# A minibinder on the helical face of a Cronobacter OmpA family protein

The binder covers a mostly helical surface of an OmpA family protein from Cronobacter, where hydrophobic side chains lie among polar and basic ones. All structures and binding outcomes here are computed, not measured.

Target: MIQRIIDWGLSPCSRLQQEAQAVIGRYRNLPYYSSQAPVSLFSSGSARLRPHGPAALQPLFTLVNQHPENRFLIIGHSDNTGSPEVNQQLSVSRAIAVREWLVKITKRPAIQFDIYGLGASEPVAGNDNETGRELNRRVEAIALPADSMEIRKFKNE

Starting binder, 87 residues: MSENEKKDVATFLKYLDDLLEEFDKAPKSDREKRRDLYMEQVEIANIVQGYIEKNKAIGNFDEESKELEKELIEKLKIIEEVKKELQ

The two are predicted to dock like this:
Amino acid sequence: MIQRIIDWGLSPCSRLQQEAQAVIGRYRNLPYYSSQAPVSLFSSGSARLRPHGPAALQPLFTLVNQHPENRFLIIGHSDNTGSPEVNQQLSVSRAIAVREWLVKITKRPAIQFDIYGLGASEPVAGNDNETGRELNRRVEAIALPADSMEIRKFKNE
Amino acid sequence: MSENEKKDVATFLKYLDDLLEEFDKAPKSDREKRRDLYMEQVEIANIVQGYIEKNKAIGNFDEESKELEKELIEKLKIIEEVKKELQ
């Protein structure tokens, strides 16, 4: 039980992290397979969706709805305003919150959405001002091939 | 509307039904939950309205699109009654 939670982006195994990063690298920059939601979803330090969060999730919803046969990797991010451990946990919690909403609205099984948290390790903007930190507090989604064994192997370890 | 957009609108309208049902099932004493459900109903309805307004403006609004708009209009009437219950 505890090991499965760790494996969802807290895994100590560098090979599993390398495989996840390779999958992310392959698909993240392909617009047909990837989308992201801006940070207006969350307040600083929170994984609770703001009341206007559903509108900000529309791009992720559209990605999911356009790929009825695919599995998805939901990737959470944080800014740098906490310890690395807190930021990692927060990024995972944010990805989980987004998965819960997607499952609710699309009726897709939760098992089709794999969770990965990157904490503050992949900023898209500077962390030295609130505007940049807000951009870093985000969630991405990547549509994976329906029979991708890479994610199934990664998750089952 | 394109076929992908029609699918999106249909999914949002079905979710809107779920939110309306959840509001009816929520205890009237749970005012915060009922208000949160109403706020989401409005947001989802606004998303659907955005699809409709965009596609009317570009002239891409066939008979199936009109039927989806009729569904939204009926749900907007129900959402207005939800608003009155909260006031």
């Amino acid at each position: 039980m505890i090991q499965r939670i760790i494996d969802w982006g807290l895994s100590p195994c560098s090979r599993l992290q390398q495989e996840a990063q390779a999958v992310i690298g392959r698909y993240r920059n392909l617009p047909y397979y990837s989308s992201q939601a801006p940070v207006s979803l969350f307040s600083s330090g929170s994984a609770r969706l703001r009341p206007h969060g559903p509108a900000a999730l529309q791009p992720l919803f559209t990605l999911v709805n356009q790929h009825p046969e695919n599995r998805f990797l939901i990737i959470g991010h944080s800014d740098n305003t906490g310890s690395p451990e807190v930021n990692q946990q927060l990024s995972v919690s944010r990805a989980i919150a987004v998965r819960e909403w997607l499952v609710k609205i699309t009726k897709r099984p939760a098992i089709q959405f794999d969770i990965y948290g990157l904490g503050a390790s992949e900023p898209v903007a500077g962390n030295d001002n609130e505007t940049g930190r807000e951009l870093n507090r985000r969630v991405e989604a990547i549509a994976l091939p329906a029979d991708s064994m890479e994610i199934r192997k990664f998750k089952n370890e | 509307m394109s076929e992908n957009e029609k699918k999106d609108v249909a999914t949002f309208l079905k979710y809107l039904d779920d939110l309306l049902e959840e509001f009816d099932k929520a205890p009237k004493s749970d005012r915060e939950k009922r208000r949160d459900l109403y706020m989401e109903q409005v947001e989802i309805a606004n998303i659907v309205q955005g699809y409709i307004e965009k596609n009317k403006a570009i002239g891409n609004f066939d008979e199936e699109s009109k039927e989806l708009e009729k569904e939204l209009i009926e749900k907007l009437k129900i959402i207005e009654e939800v608003k009155k219950e909260l006031q």

The binder's first helix lies across target F61 and I105, and its second runs past target P54, A55 and Q58. Each variant is made from, and compared with, the incumbent, the best design so far.

## The first helix over target F61 and I105

D8->L/F12->V/Y51->G is predicted to be very damaging. In the incumbent, binder D8 hydrogen-bonds to target T62 and N65, F12 rests against target F61 and I105, and Y51 hydrogen-bonds to target Q58. The variant removes those polar groups and rings together and cannot be reliably placed on the target, so no single replacement takes the blame.

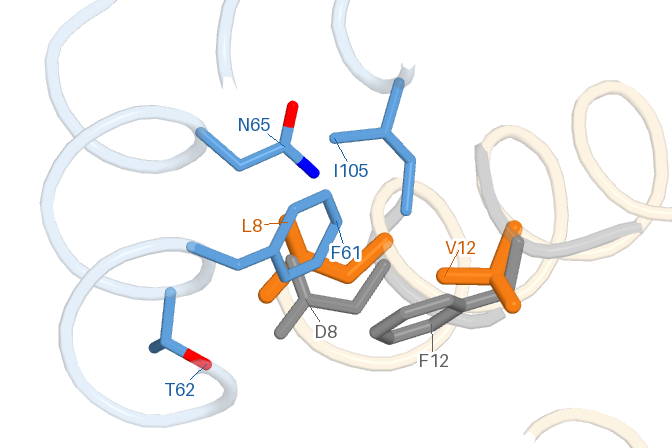
D8->L and F12->V overlaid on the incumbent's pose, with old side chains gray, new ones orange and target F61, T62, N65 and I105 blue. Each close-up shows one of several predicted models, with close polar atoms joined by dashes; the description keeps to bonds found in a majority of the models.

F12->M/Y15->L/E43->V comes out far behind in the prediction. Binder Y15 normally leans on target K104 and I105, and E43 on target H52, P54 and A55. No dependable binding geometry emerges, perhaps because the first helix gives up aromatic surface at both 12 and 15.

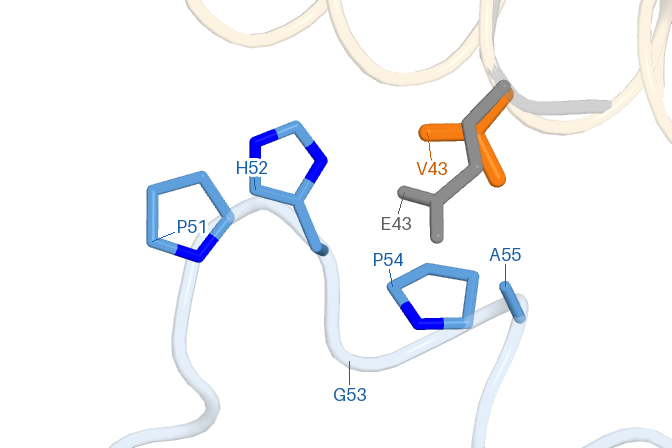
E43->V overlaid on the incumbent's pose, beside target P51 through A55.

D8->I/F12->L/E32->I is expected to hurt badly. Binder E32 only grazes target R48, so suspicion falls more on positions 8 and 12, where the aliphatic newcomers offer neither aspartate's hydrogen bonds nor phenylalanine's flat face. The variant's placement is too uncertain to confirm this.

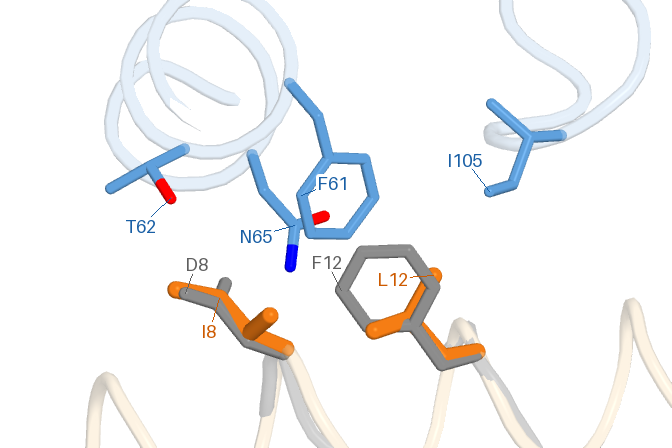
D8->I and F12->L on the incumbent's pose, with target F61, T62, N65 and I105.

With Y15->V alone, the modelled interaction gets much weaker, and the binder finds no convincing position. Valine is probably too short to cover target K104 and I105 as tyrosine does, and it is also less suited to a helix.

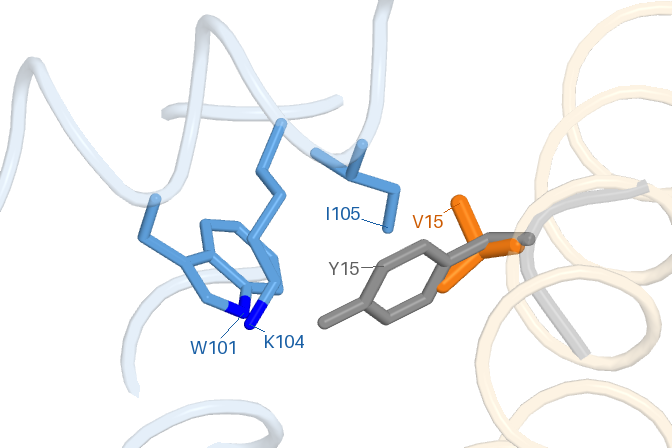
Y15->V on the incumbent's pose, near target W101, K104 and I105.

## Between target P54 and F61

I44->Y is expected to give a far weaker binder. The original isoleucine, on the second helix, just brushes target P54. A bulky ring may be hard to fit in this setting, though without a trustworthy pose the contacts cannot say.

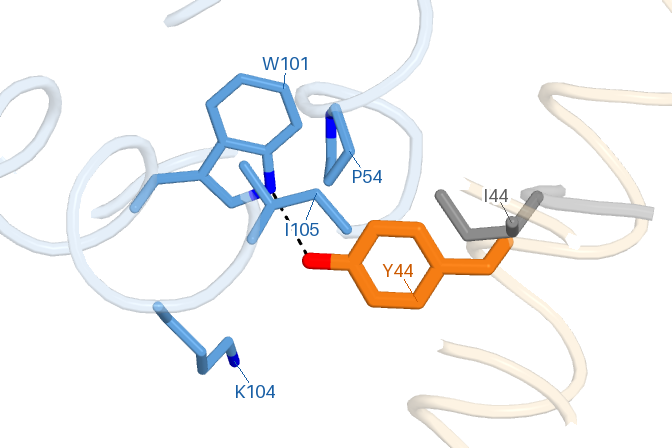
I44->Y with target P54, W101, K104 and I105.

N4->P/T11->I/F12->P falls far behind in the prediction. In the incumbent, binder N4 skims target Q66, while T11 and F12 both meet target F61 and I105. The variant has no clear docking position. Proline lacks a backbone amide hydrogen and may distort this contact helix, but the lost ring or larger residue 11 could also matter.

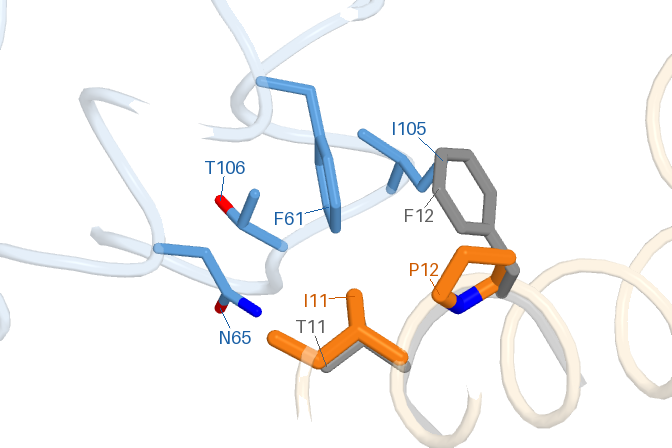
T11->I and F12->P on the incumbent's pose, with target F61, N65, I105 and T106.

K7->H/D8->F/I44->Y is predicted to be tolerated, with no clear gain, and is not kept. The pose shifts. Binder H7 hydrogen-bonds to target N65, F8 trades aspartate's hydrogen bonds for packing against target Q58 and F61, and Y44 meets target P54 and I105. Y44 also hydrogen-bonds to target W101, a bond that binder E40 loses. The effect of tyrosine at 44 thus seems to depend on the accompanying replacements.

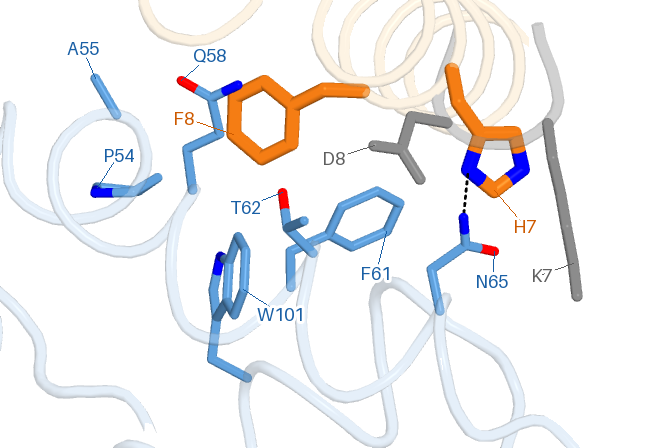
D8->F and K7->H with target residues including Q58, F61, T62 and N65.

T11->V/N60->D is predicted to be advantageous and becomes the incumbent. Binder V11 keeps threonine's contacts with target F61 and I105, while binder K7 loses its hydrogen bond to the backbone of target N65. A methyl in place of a hydroxyl plausibly suits this hydrophobic patch. Binder position 60 sits in a loop with no lasting target contact, but its contribution cannot be separated.

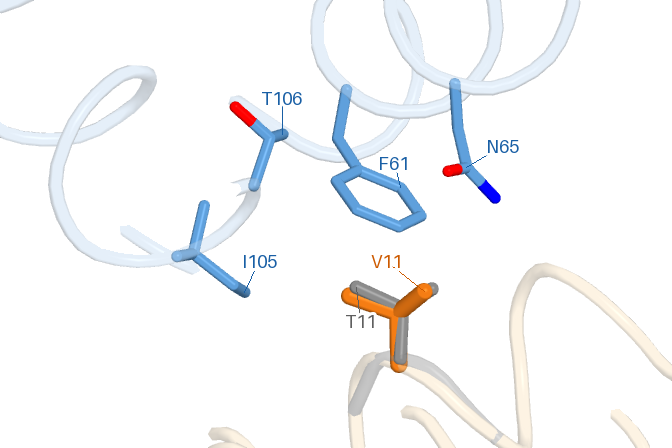
T11->V with target F61, N65, I105 and T106.

## The second helix along target P51 to Q58

E43->T comes out far ahead in the prediction and is carried forward. In the incumbent, the glutamate touches and hydrogen-bonds to target H52. Threonine nestles against target H52, P54 and A55, and binder D36 gains contact with target P51, although binder E32 loses a salt bridge to target R48. A compact, uncharged side chain probably fits this stretch more closely.

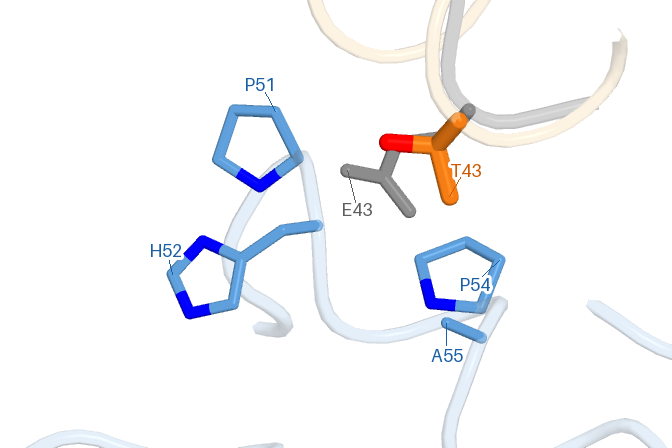
E43->T with target P51, H52, P54 and A55.

The modelled interaction gets much weaker with E40->N/Y51->R. Binder E40 lies against target P54 and hydrogen-bonds to W101, whereas the shorter N40 touches target P51 instead. Binder R51 keeps a hydrogen bond to target Q58 and adds one to T62. Position 40 therefore looks the likelier cause, though it is not tested alone.

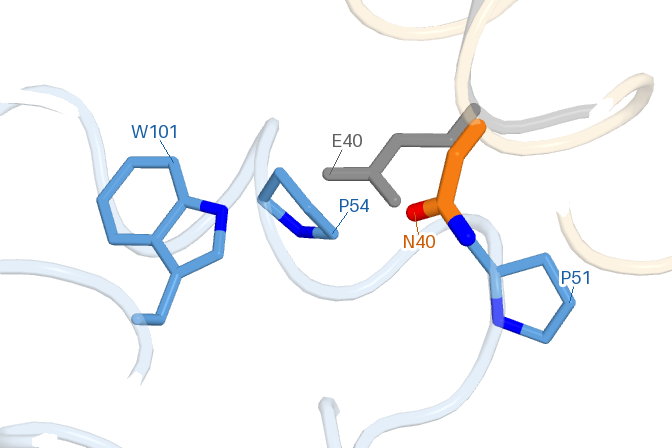
E40->N with target P51, P54 and W101.

## Around target K104 and I105

Y15->F/E22->M/E32->M is predicted to be severely damaging. The variant keeps a ring at binder position 15 but drops its hydroxyl, and removes the charge with which binder E22 pairs with target K104. Binder E32 has no stable contact in this incumbent. Either the hydroxyl or the acidic charge could matter, and no reliable pose distinguishes them.

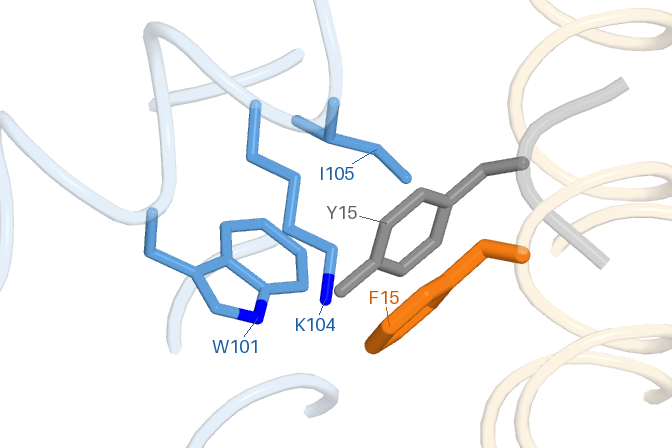
Y15->F with target W101, K104 and I105.

V11->L is expected to hurt greatly. Leucine still touches target F61 but no longer I105, and the salt bridge from binder E22 to target K104 disappears. New links from binder Y15 to target W101 and binder E32 to target R48 do not compensate. The longer side chain may change how the helix seats.

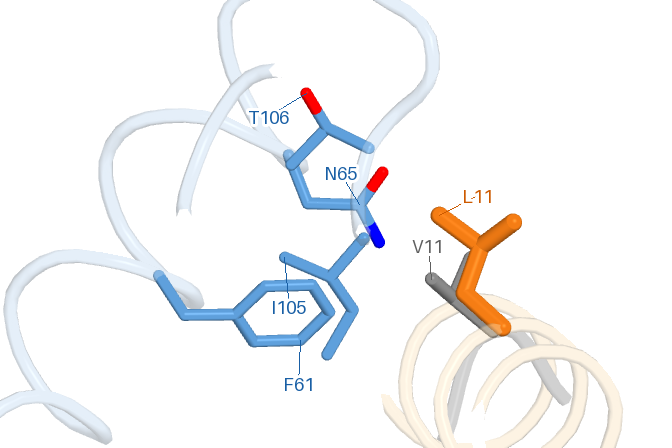
V11->L with target F61, N65, I105 and T106.

Y15->L/E32->S/Y51->K is expected to be a much weaker binder. It removes the tyrosines that contact target K104 and I105 on one side and target Q58 on the other, and its position on the target is unresolved. The result fits a need for tyrosine at binder position 15 without isolating it.

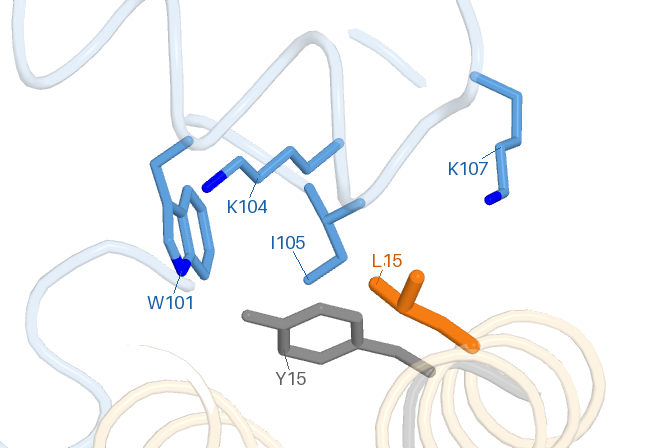
Y15->L with target W101, K104, I105 and K107.

## The first helix near target F61 and N65

A10->P leaves the modelled interaction about unchanged, and the incumbent stays. Neither residue makes a persistent target contact, while binder K7 picks up a backbone hydrogen bond with target N65 and binder E32 pairs with target R48. Proline usually strains a helix, and the contacts do not explain its tolerance here.

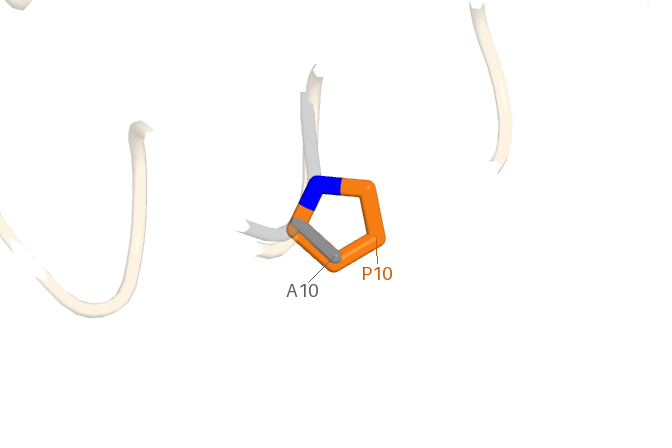
A10->P, with no target residue close enough to be drawn.

The prediction puts D8->I/Y15->N far behind. Isoleucine cannot reproduce the hydrogen bonds from binder D8 to target T62 and N65, and asparagine offers target K104 and I105 much less surface than tyrosine. Either loss could explain why the variant lacks a credible bound arrangement.

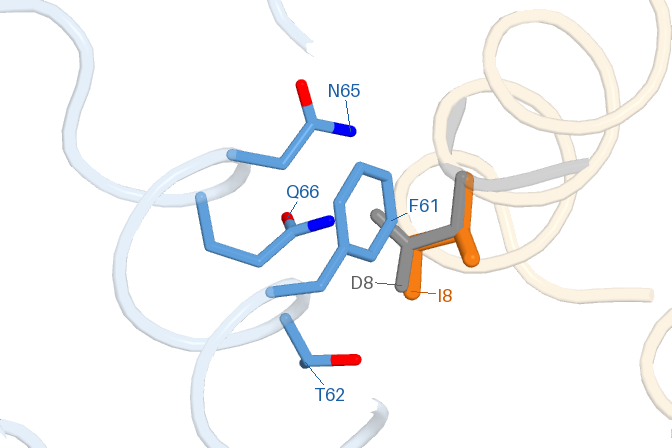
D8->I on the incumbent's pose, with target F61, T62, N65 and Q66.

K7->E/F12->Y/K14->D is expected to help, and it becomes the incumbent. Binder Y12 preserves the ring contacts with target F61 and I105, E7 lightly touches target N65 and Q66, and position 14 still has no regular partner. Binder Y15 now contacts and hydrogen-bonds to target W101, binder E32 regains target R48, and binder Y51 loses its hydrogen bond to target Q58. Added negative charge may suit the site's basic residues, but no replacement can be credited alone.

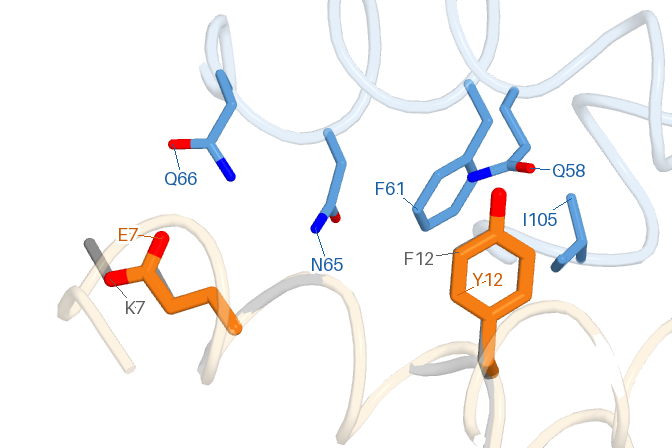
F12->Y and K7->E with target Q58, F61, N65, Q66 and I105.

## The whole interface

The best design overall carries K7->E/T11->V/F12->Y/K14->D/E43->T/N60->D. It comes out far ahead of the start in the prediction, with a confidently modelled interface.

Final binder: MSENEKEDVAVYLDYLDDLLEEFDKAPKSDREKRRDLYMEQVTIANIVQGYIEKNKAIGDFDEESKELEKELIEKLKIIEEVKKELQ

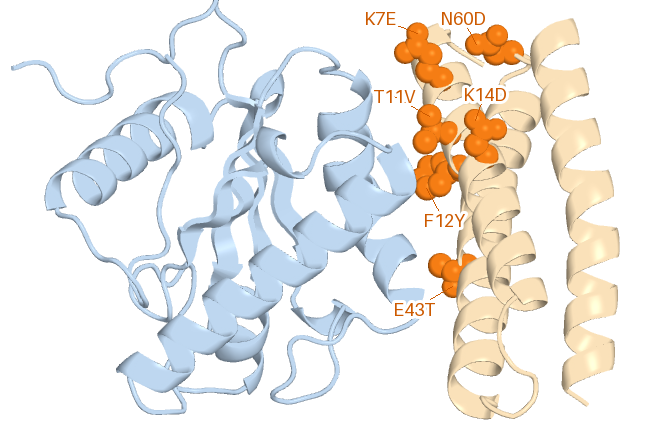
The whole final complex, with the target pale blue, the binder pale orange and side chains that differ from the start as orange spheres.

On the binder's first helix, the predictions favor a small hydrophobic residue and aromatic rings over the target's hydrophobic patch: valine at 11 and tyrosine or phenylalanine at 12 against target F61 and I105, and tyrosine at 15 against target W101, K104 and I105. On the second helix they favor compact threonine at 43 against target H52, P54 and A55, the clearest gain from a single replacement. Binder M39 and I47 extend this surface but are untested.

Around that core, the favored design is acidic. Binder D8 hydrogen-bonds to target T62, N65 and Q66, and binder E40 to target W101. Salt bridges join binder D18 to target K107, binder E22 to target K104, and binder E32 and D36 to target R48.

The predictions argue against valine at binder position 15, leucine at 11, and tyrosine at 44 on its own. With less certainty, because these replacements come in combination, they also favor keeping a ring at 12 and glutamate at 22 and 40, and avoiding aliphatic side chains at 8.